The target is large ribosomal subunit protein uL13 from the Parcubacteria group.

Target sequence: MPAAITRKIHVVDAAGQTVGRLASSIALILQGKNKAVYAPNRDCGDTVIIKNIRRAVFTGKKIGQKKYFHYSGYPGGMRQDLLQDLWSKNPASVFVRVVKQMLPDNTLRKKWLRRLKFEAEDLKTR

Starting nanobody, numbered sequentially along its chain: QVQLQESGGGLVQAGGSLRLSCAASGTDISGNLVGWYRQAPGKEREFVATIILNISPDYADSVKGRFTISRDNAKNTVYLQMNSLKPEDTAVYYCAVKVRSRWRRGKYLIYWGQGTQVTVSS

Predicted complex (target, then binder):
Amino acid sequence: MPAAITRKIHVVDAAGQTVGRLASSIALILQGKNKAVYAPNRDCGDTVIIKNIRRAVFTGKKIGQKKYFHYSGYPGGMRQDLLQDLWSKNPASVFVRVVKQMLPDNTLRKKWLRRLKFEAEDLKTR
Amino acid sequence: QVQLQESGGGLVQAGGSLRLSCAASGTDISGNLVGWYRQAPGKEREFVATIILNISPDYADSVKGRFTISRDNAKNTVYLQMNSLKPEDTAVYYCAVKVRSRWRRGKYLIYWGQGTQVTVSS
Repeated sequence: MPAAITRKIHVVDAAGQTVGRLASSIALILQGKNKAVYAPNRDCGDTVIIKNIRRAVFTGKKIGQKKYFHYSGYPGGMRQDLLQDLWSKNPASVFVRVVKQMLPDNTLRKKWLRRLKFEAEDLKTR
Repeated sequence: QVQLQESGGGLVQAGGSLRLSCAASGTDISGNLVGWYRQAPGKEREFVATIILNISPDYADSVKGRFTISRDNAKNTVYLQMNSLKPEDTAVYYCAVKVRSRWRRGKYLIYWGQGTQVTVSS
């Protein structure tokens, strides 16, 4: 029998996790590249629900270093401050942007991103 | 540079157990897909188990219930506990990590260890 596509739902707690590393893992799961049945033209990815996205952290070489904060913003100090402001207001949208930048630009990307979900509290703008 | 070093292989009788270790350097395993694969003589390399994040690991049907993948992020090491070993489990076991390419979107580089021999005698 051919292998059936079974979609799972994963609940992932983002508290204390670095945004970049978490996003890399989530991108891989959304694409289905963690599965034995993976095929490039087959949408076999899972659904991921992120909890506590506001408690995820950004990393860099040292506190105050500007060079590592451009993954979802612009280079330079002023754009680093803008990222921090966006993060405080709408962390889910920032995280989606980071994950999107790690996904290939193809017709499946929209479907993958639809399977990235958050708790209702984390979707509200502040 | 990413390097993976397997250990813990050896000769064991059927029904026995072994624990394989894979120490990684040059990358953190906590943010990457890490797994075990095996290759018997004359056969293609086959999937055994993978682990990513805190979600349930994925296993090949032939090893489910007998093998357990785990990791220690502080030691940057992944493990494969192999119980109830059978002669058909005889193979070279390879650890692998899938690391996101910084230069090409959605592309991953796979780094392999050199392998450790597991031989299960009847």

Every structure and outcome described here comes from computation, and none from measurement.

The first design carries L53V in the binder's CDR2 loop and is, by the model, less likely to bind than the starting sequence. Leucine lies against target V12, L22 and S25, whereas the valine variant cannot be placed reliably. Valine is also hydrophobic but is shorter, so it probably lacks the reach for this patch. The starting sequence remains the best design so far.

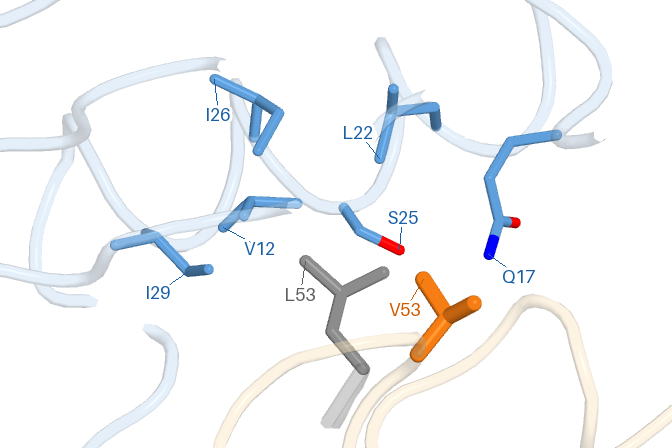
L53V beside target V12, L22 and S25, with the old side chain gray, the new one orange and the target's residues blue. The close-ups each come from a single predicted structure, whose polar contacts are dashed; the description keeps to bonds found in a majority of the models.

I52S, at the neighboring binder position, makes predicted binding far less likely. Isoleucine rests on S25, L28 and I29 along a target helix, and with serine no dependable arrangement emerges. A small polar group is presumably a poor cover for this largely hydrophobic face.

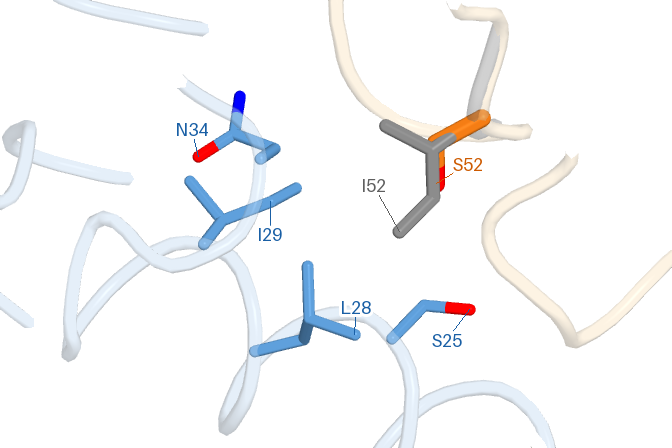
I52S, overlaid on the earlier design's pose, with target S25, L28, I29 and N34.

With D28E in CDR1, the modelled likelihood of binding stays about the same. Aspartate forms a salt bridge with target R21, and glutamate does too. The flexible arginine apparently accommodates the longer acid, but nothing is gained and the binder keeps D28.

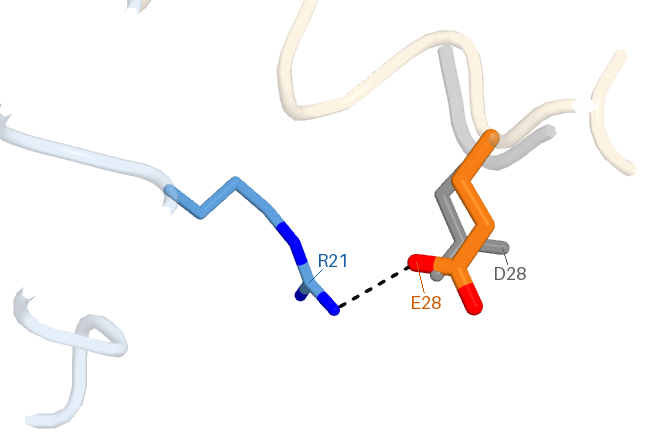
D28E beside target R21.

The model finds T50I, in CDR2, less likely to bind. Threonine only grazes target N34, and the variant's position on the target is uncertain. Exchanging a hydroxyl for extra hydrocarbon may suit this polar neighbor poorly, though so light a contact is weak evidence.

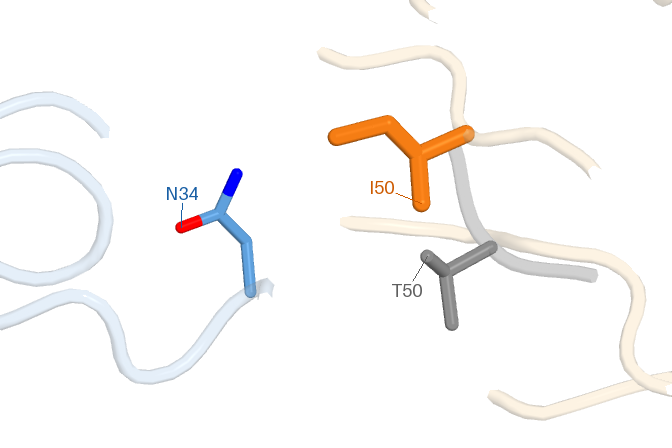
T50I next to target N34.

L33D, in CDR1, gives a design that is far less likely to bind, by the model. The binder's leucine sits against target L28 and N34, while the aspartate variant has no trustworthy placement. A plausible cause is the cost of stripping water from a charged group to set it against the target's leucine.

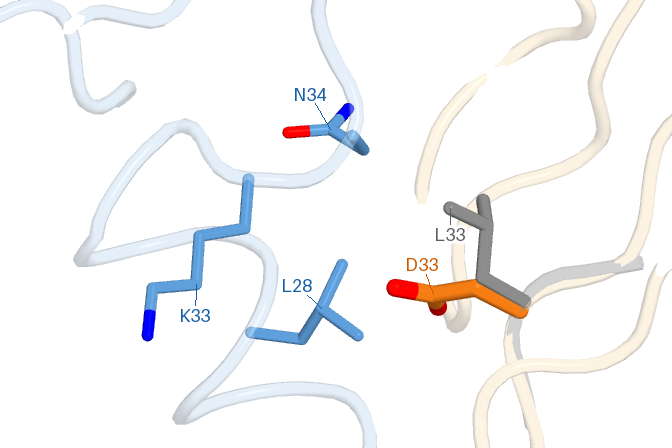
L33D, superimposed on the earlier design's pose, with target L28, K33 and N34.

D28T leaves the predicted chance of binding essentially unchanged. The salt bridge to target R21 disappears and the new threonine finds no lasting partner, while binder T50 gains a hydrogen bond to the backbone of target N34. Either that bond compensates or the bridge contributes little, as is common for ion pairs exposed to water. The mutation is not kept.

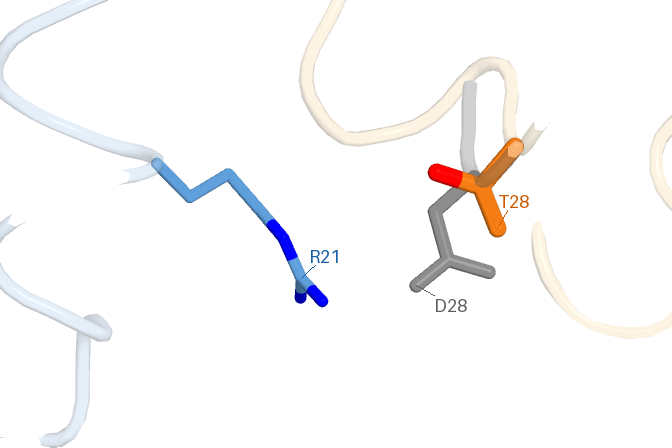
D28T shown with target R21.

The design with L33W is predicted to be less likely to bind. Leucine's fit against target L28 and N34 gives way to a complex that cannot be modelled with confidence. Tryptophan offers ample nonpolar surface, so its bulk or shape may be the difficulty.

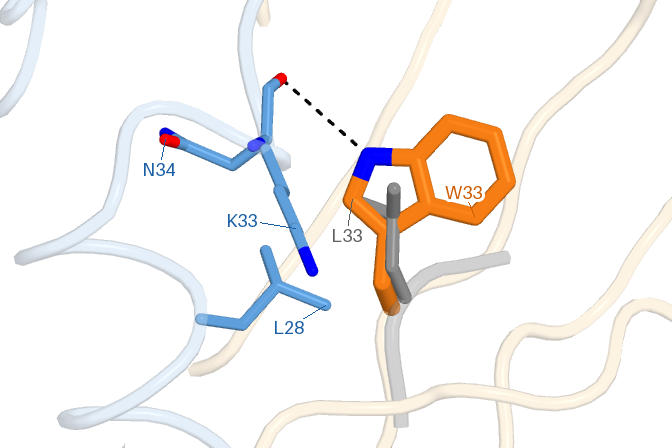
L33W near target L28, K33 and N34.

G31T, in CDR1, makes the nanobody far more likely to bind, by the model. Glycine offers only a backbone hydrogen bond to target S25, which threonine retains while also leaning on target R21. Elsewhere, binder F47 gains contact with target N34 and K35, and binder T50 bonds to the N34 backbone. Binder K98 and Y108 lose their contacts with target K33. The added side chain may fill unused space and settle the binder in a better position. This becomes the best design so far, and G31T is carried forward.

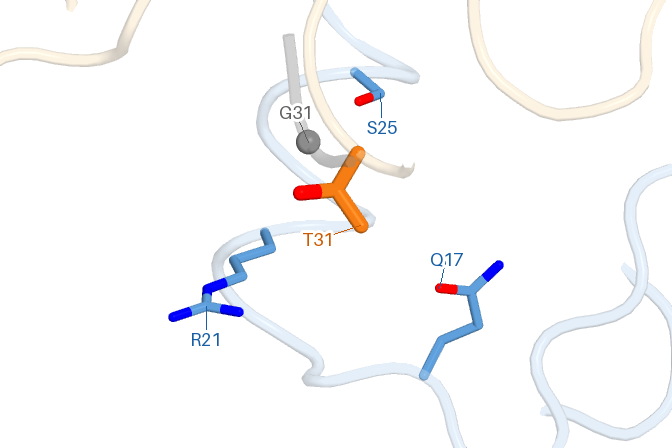
G31T with target Q17, R21 and S25.

Adding I55V in CDR2 makes no appreciable difference to the computed likelihood of binding. Both isoleucine and valine touch target H10 and I29, suggesting that the extra carbon is dispensable. The binder retains I55.

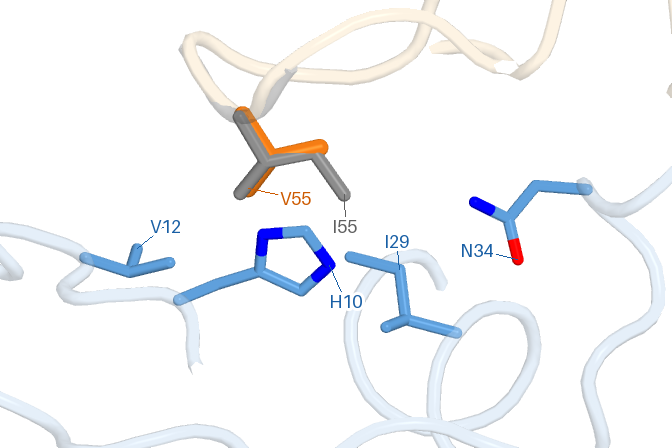
I55V among target H10, V12, I29 and N34.

With I55M, the model considers binding far less likely. Methionine keeps the contacts with target H10 and I29 and also reaches V12. Binder K98 gains contacts with target L28 and K33, and binder G106 with target M102, but binder F47 and T50 lose their hold on target N34 and K35. The longer, unbranched side chain may shift the binder away from that loop, at a cost the new contacts do not repay.

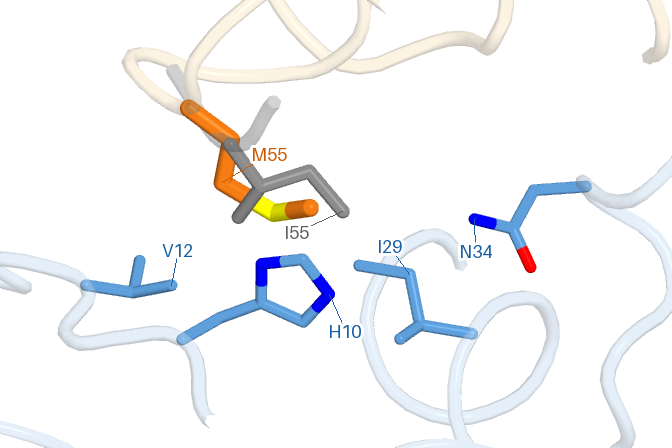
I55M with target H10, V12, I29 and N34.

D58N, in CDR2, is predicted to be about as likely to bind as the best design so far. Aspartate lies against target K35 and hydrogen-bonds to the backbone of A36. Asparagine touches target N34 and K35 and bonds to the N34 backbone instead. The trade appears even, implying that the negative charge is not essential. D58 stays.

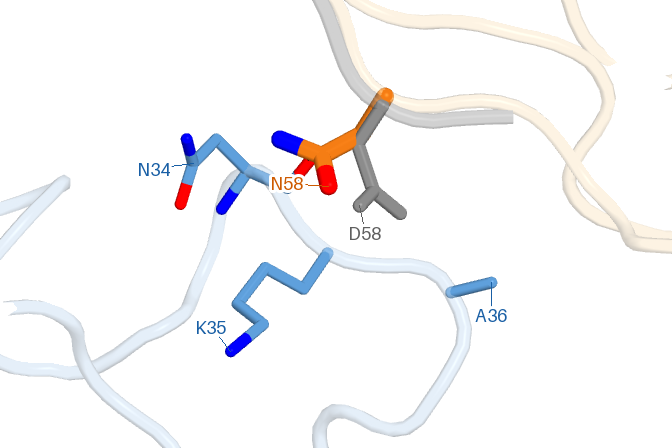
D58N beside target N34, K35 and A36.

L53A leaves the design far less likely to bind in the model. Leucine spans target V12, L22 and S25, whereas the alanine variant yields no reliable structure for the complex. Together with the valine result, this suggests that shorter side chains leave the patch underfilled.

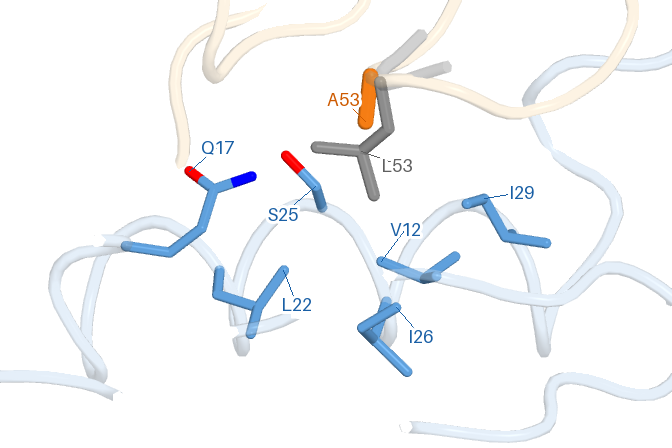
L53A, overlaid on the earlier design's pose, with target residues including V12, L22 and S25.

By the model, I110R in CDR3 makes binding more likely. Neither isoleucine nor arginine touches the target consistently, and target R21 loses both its salt bridge to binder D28 and its packing with binder T31. The contacts therefore do not explain the gain. G31T+I110R becomes the best design so far.

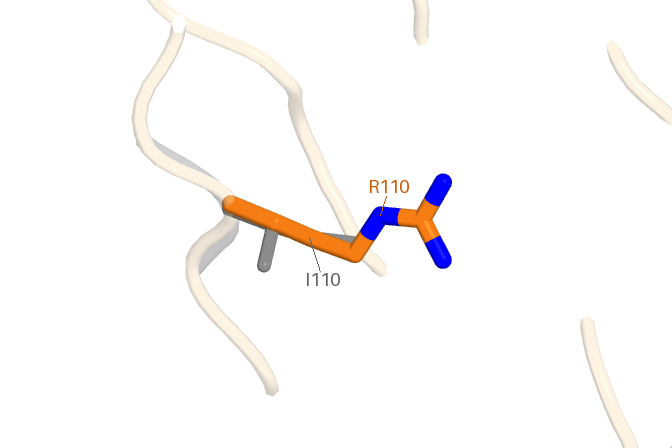
I110R, with no target residue close enough to be drawn.

On this background, L53F is computed to be far less likely to bind. Phenylalanine still meets target L22 and S25 but loses leucine's contact with V12, and binder F47 parts from target N34. Since smaller residues also fare poorly here, the patch seems to select for shape, and a flat, rigid ring cannot imitate leucine's branched tip.

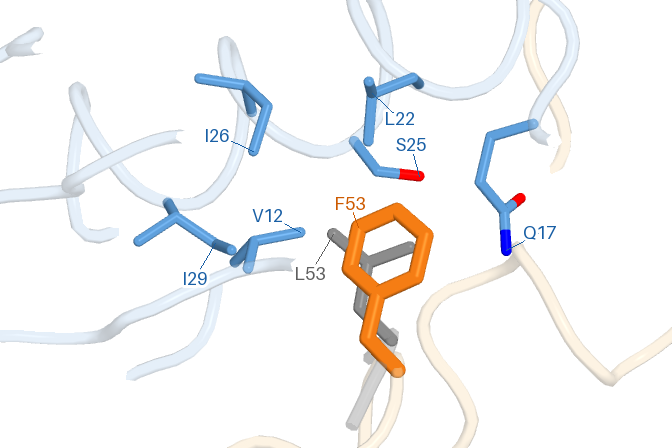
L53F facing target V12, L22, S25 and their neighbors.

I55V, now added to G31T+I110R, again leaves the predicted likelihood of binding about level. Valine preserves isoleucine's contacts with target H10 and I29, consistent with either compact, branched side chain fitting here. The mutation is not carried forward.

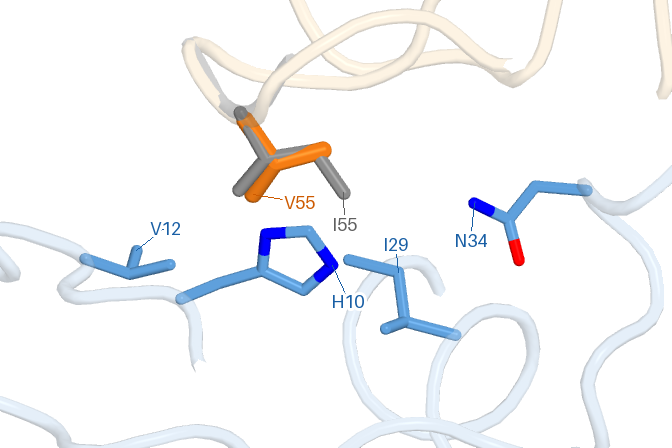
I55V alongside target H10, V12, I29 and N34.

The model rates the L33A design less likely to bind. Alanine touches target L28 but, unlike leucine, misses N34, which also loses contact with binder F47. Binder D28 and T31 recover their contacts with target R21, and binder K98 trades a close approach to the like charge of target K33 for a hydrogen bond to its backbone. These gains apparently cannot replace a side chain that spans target L28 and N34.

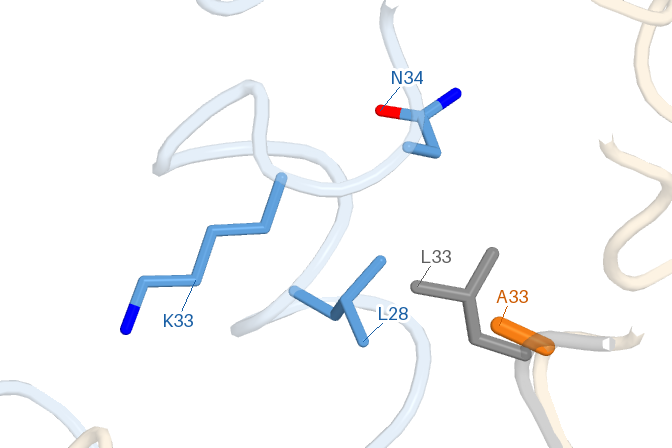
L33A with target L28, K33 and N34.

With R100P in CDR3, the nanobody is predicted to be more likely to bind. Arginine lies against target S24 and M102, while proline touches only S24, so no new contact accounts for the result. Proline may stiffen the loop in a useful shape, or removing a positive charge may help against a target rich in lysine and arginine. R100P joins the best design so far.

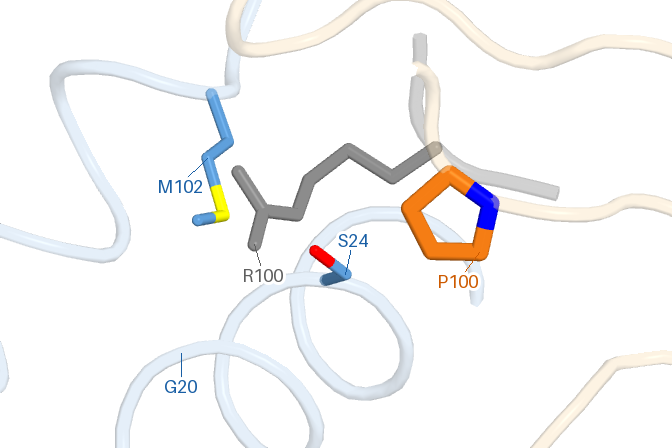
R100P near target G20, S24 and M102.

Y108R, also in CDR3, makes binding less likely according to the model. Tyrosine rests on target S24 and L28 and hydrogen-bonds to the S24 backbone. Arginine keeps that bond and the L28 contact and adds a bond to the S24 side chain, but no longer packs against it. Binder K98 also leaves target L28, and binder P100 leaves target S24. The ring probably supports local packing that is worth more than the added hydrogen bond.

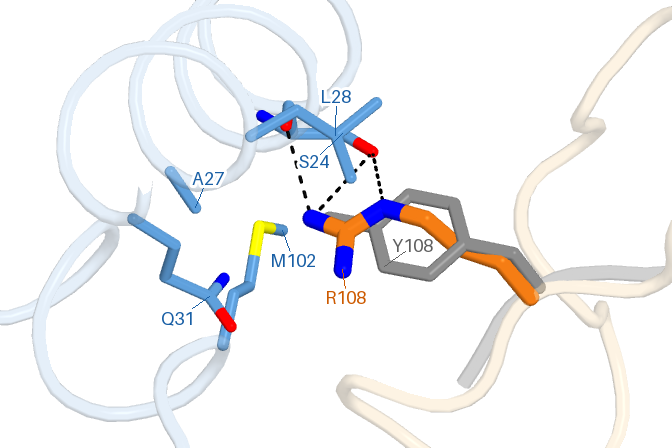
Y108R with target S24, A27, L28, Q31 and M102.

The best design overall is G31T+R100P+I110R. Its interface is predicted with confidence, and by the model it is far more likely to bind than the starting nanobody.

Final sequence: QVQLQESGGGLVQAGGSLRLSCAASGTDISTNLVGWYRQAPGKEREFVATIILNISPDYADSVKGRFTISRDNAKNTVYLQMNSLKPEDTAVYYCAVKVPSRWRRGKYLRYWGQGTQVTVSS

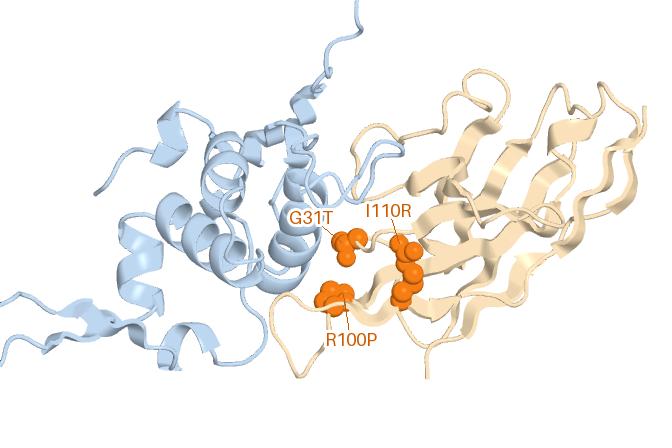
The whole final complex, with the target pale blue, the binder pale orange and the side chains that differ from the start as orange spheres.

Against this target, the predictions favor closely fitted aliphatic side chains over the helix bearing L22, S25, L28 and I29 and the strand bearing H10 and V12. On the binder, that means leucine at 33 and 53, isoleucine at 52, and isoleucine or valine at 55. They also favor threonine at binder position 31 beside target R21 and S25, proline at 100 against target S24, and tyrosine at 108 across target S24 and L28. Binder F47, T50 and D58 hold the target loop from N34 to A36, with asparagine serving about as well at 58. Arginine is preferred at binder position 110 for no evident contact reason, and the acid at 28 is optional.

The predictions disfavor shrinking or enlarging either binder leucine, placing an acid at 33 or serine at 52, and introducing isoleucine at 50, methionine at 55 or arginine at 108. Across this surface, they tend to favor side chains of the right size and shape over added bulk or an extra polar bond.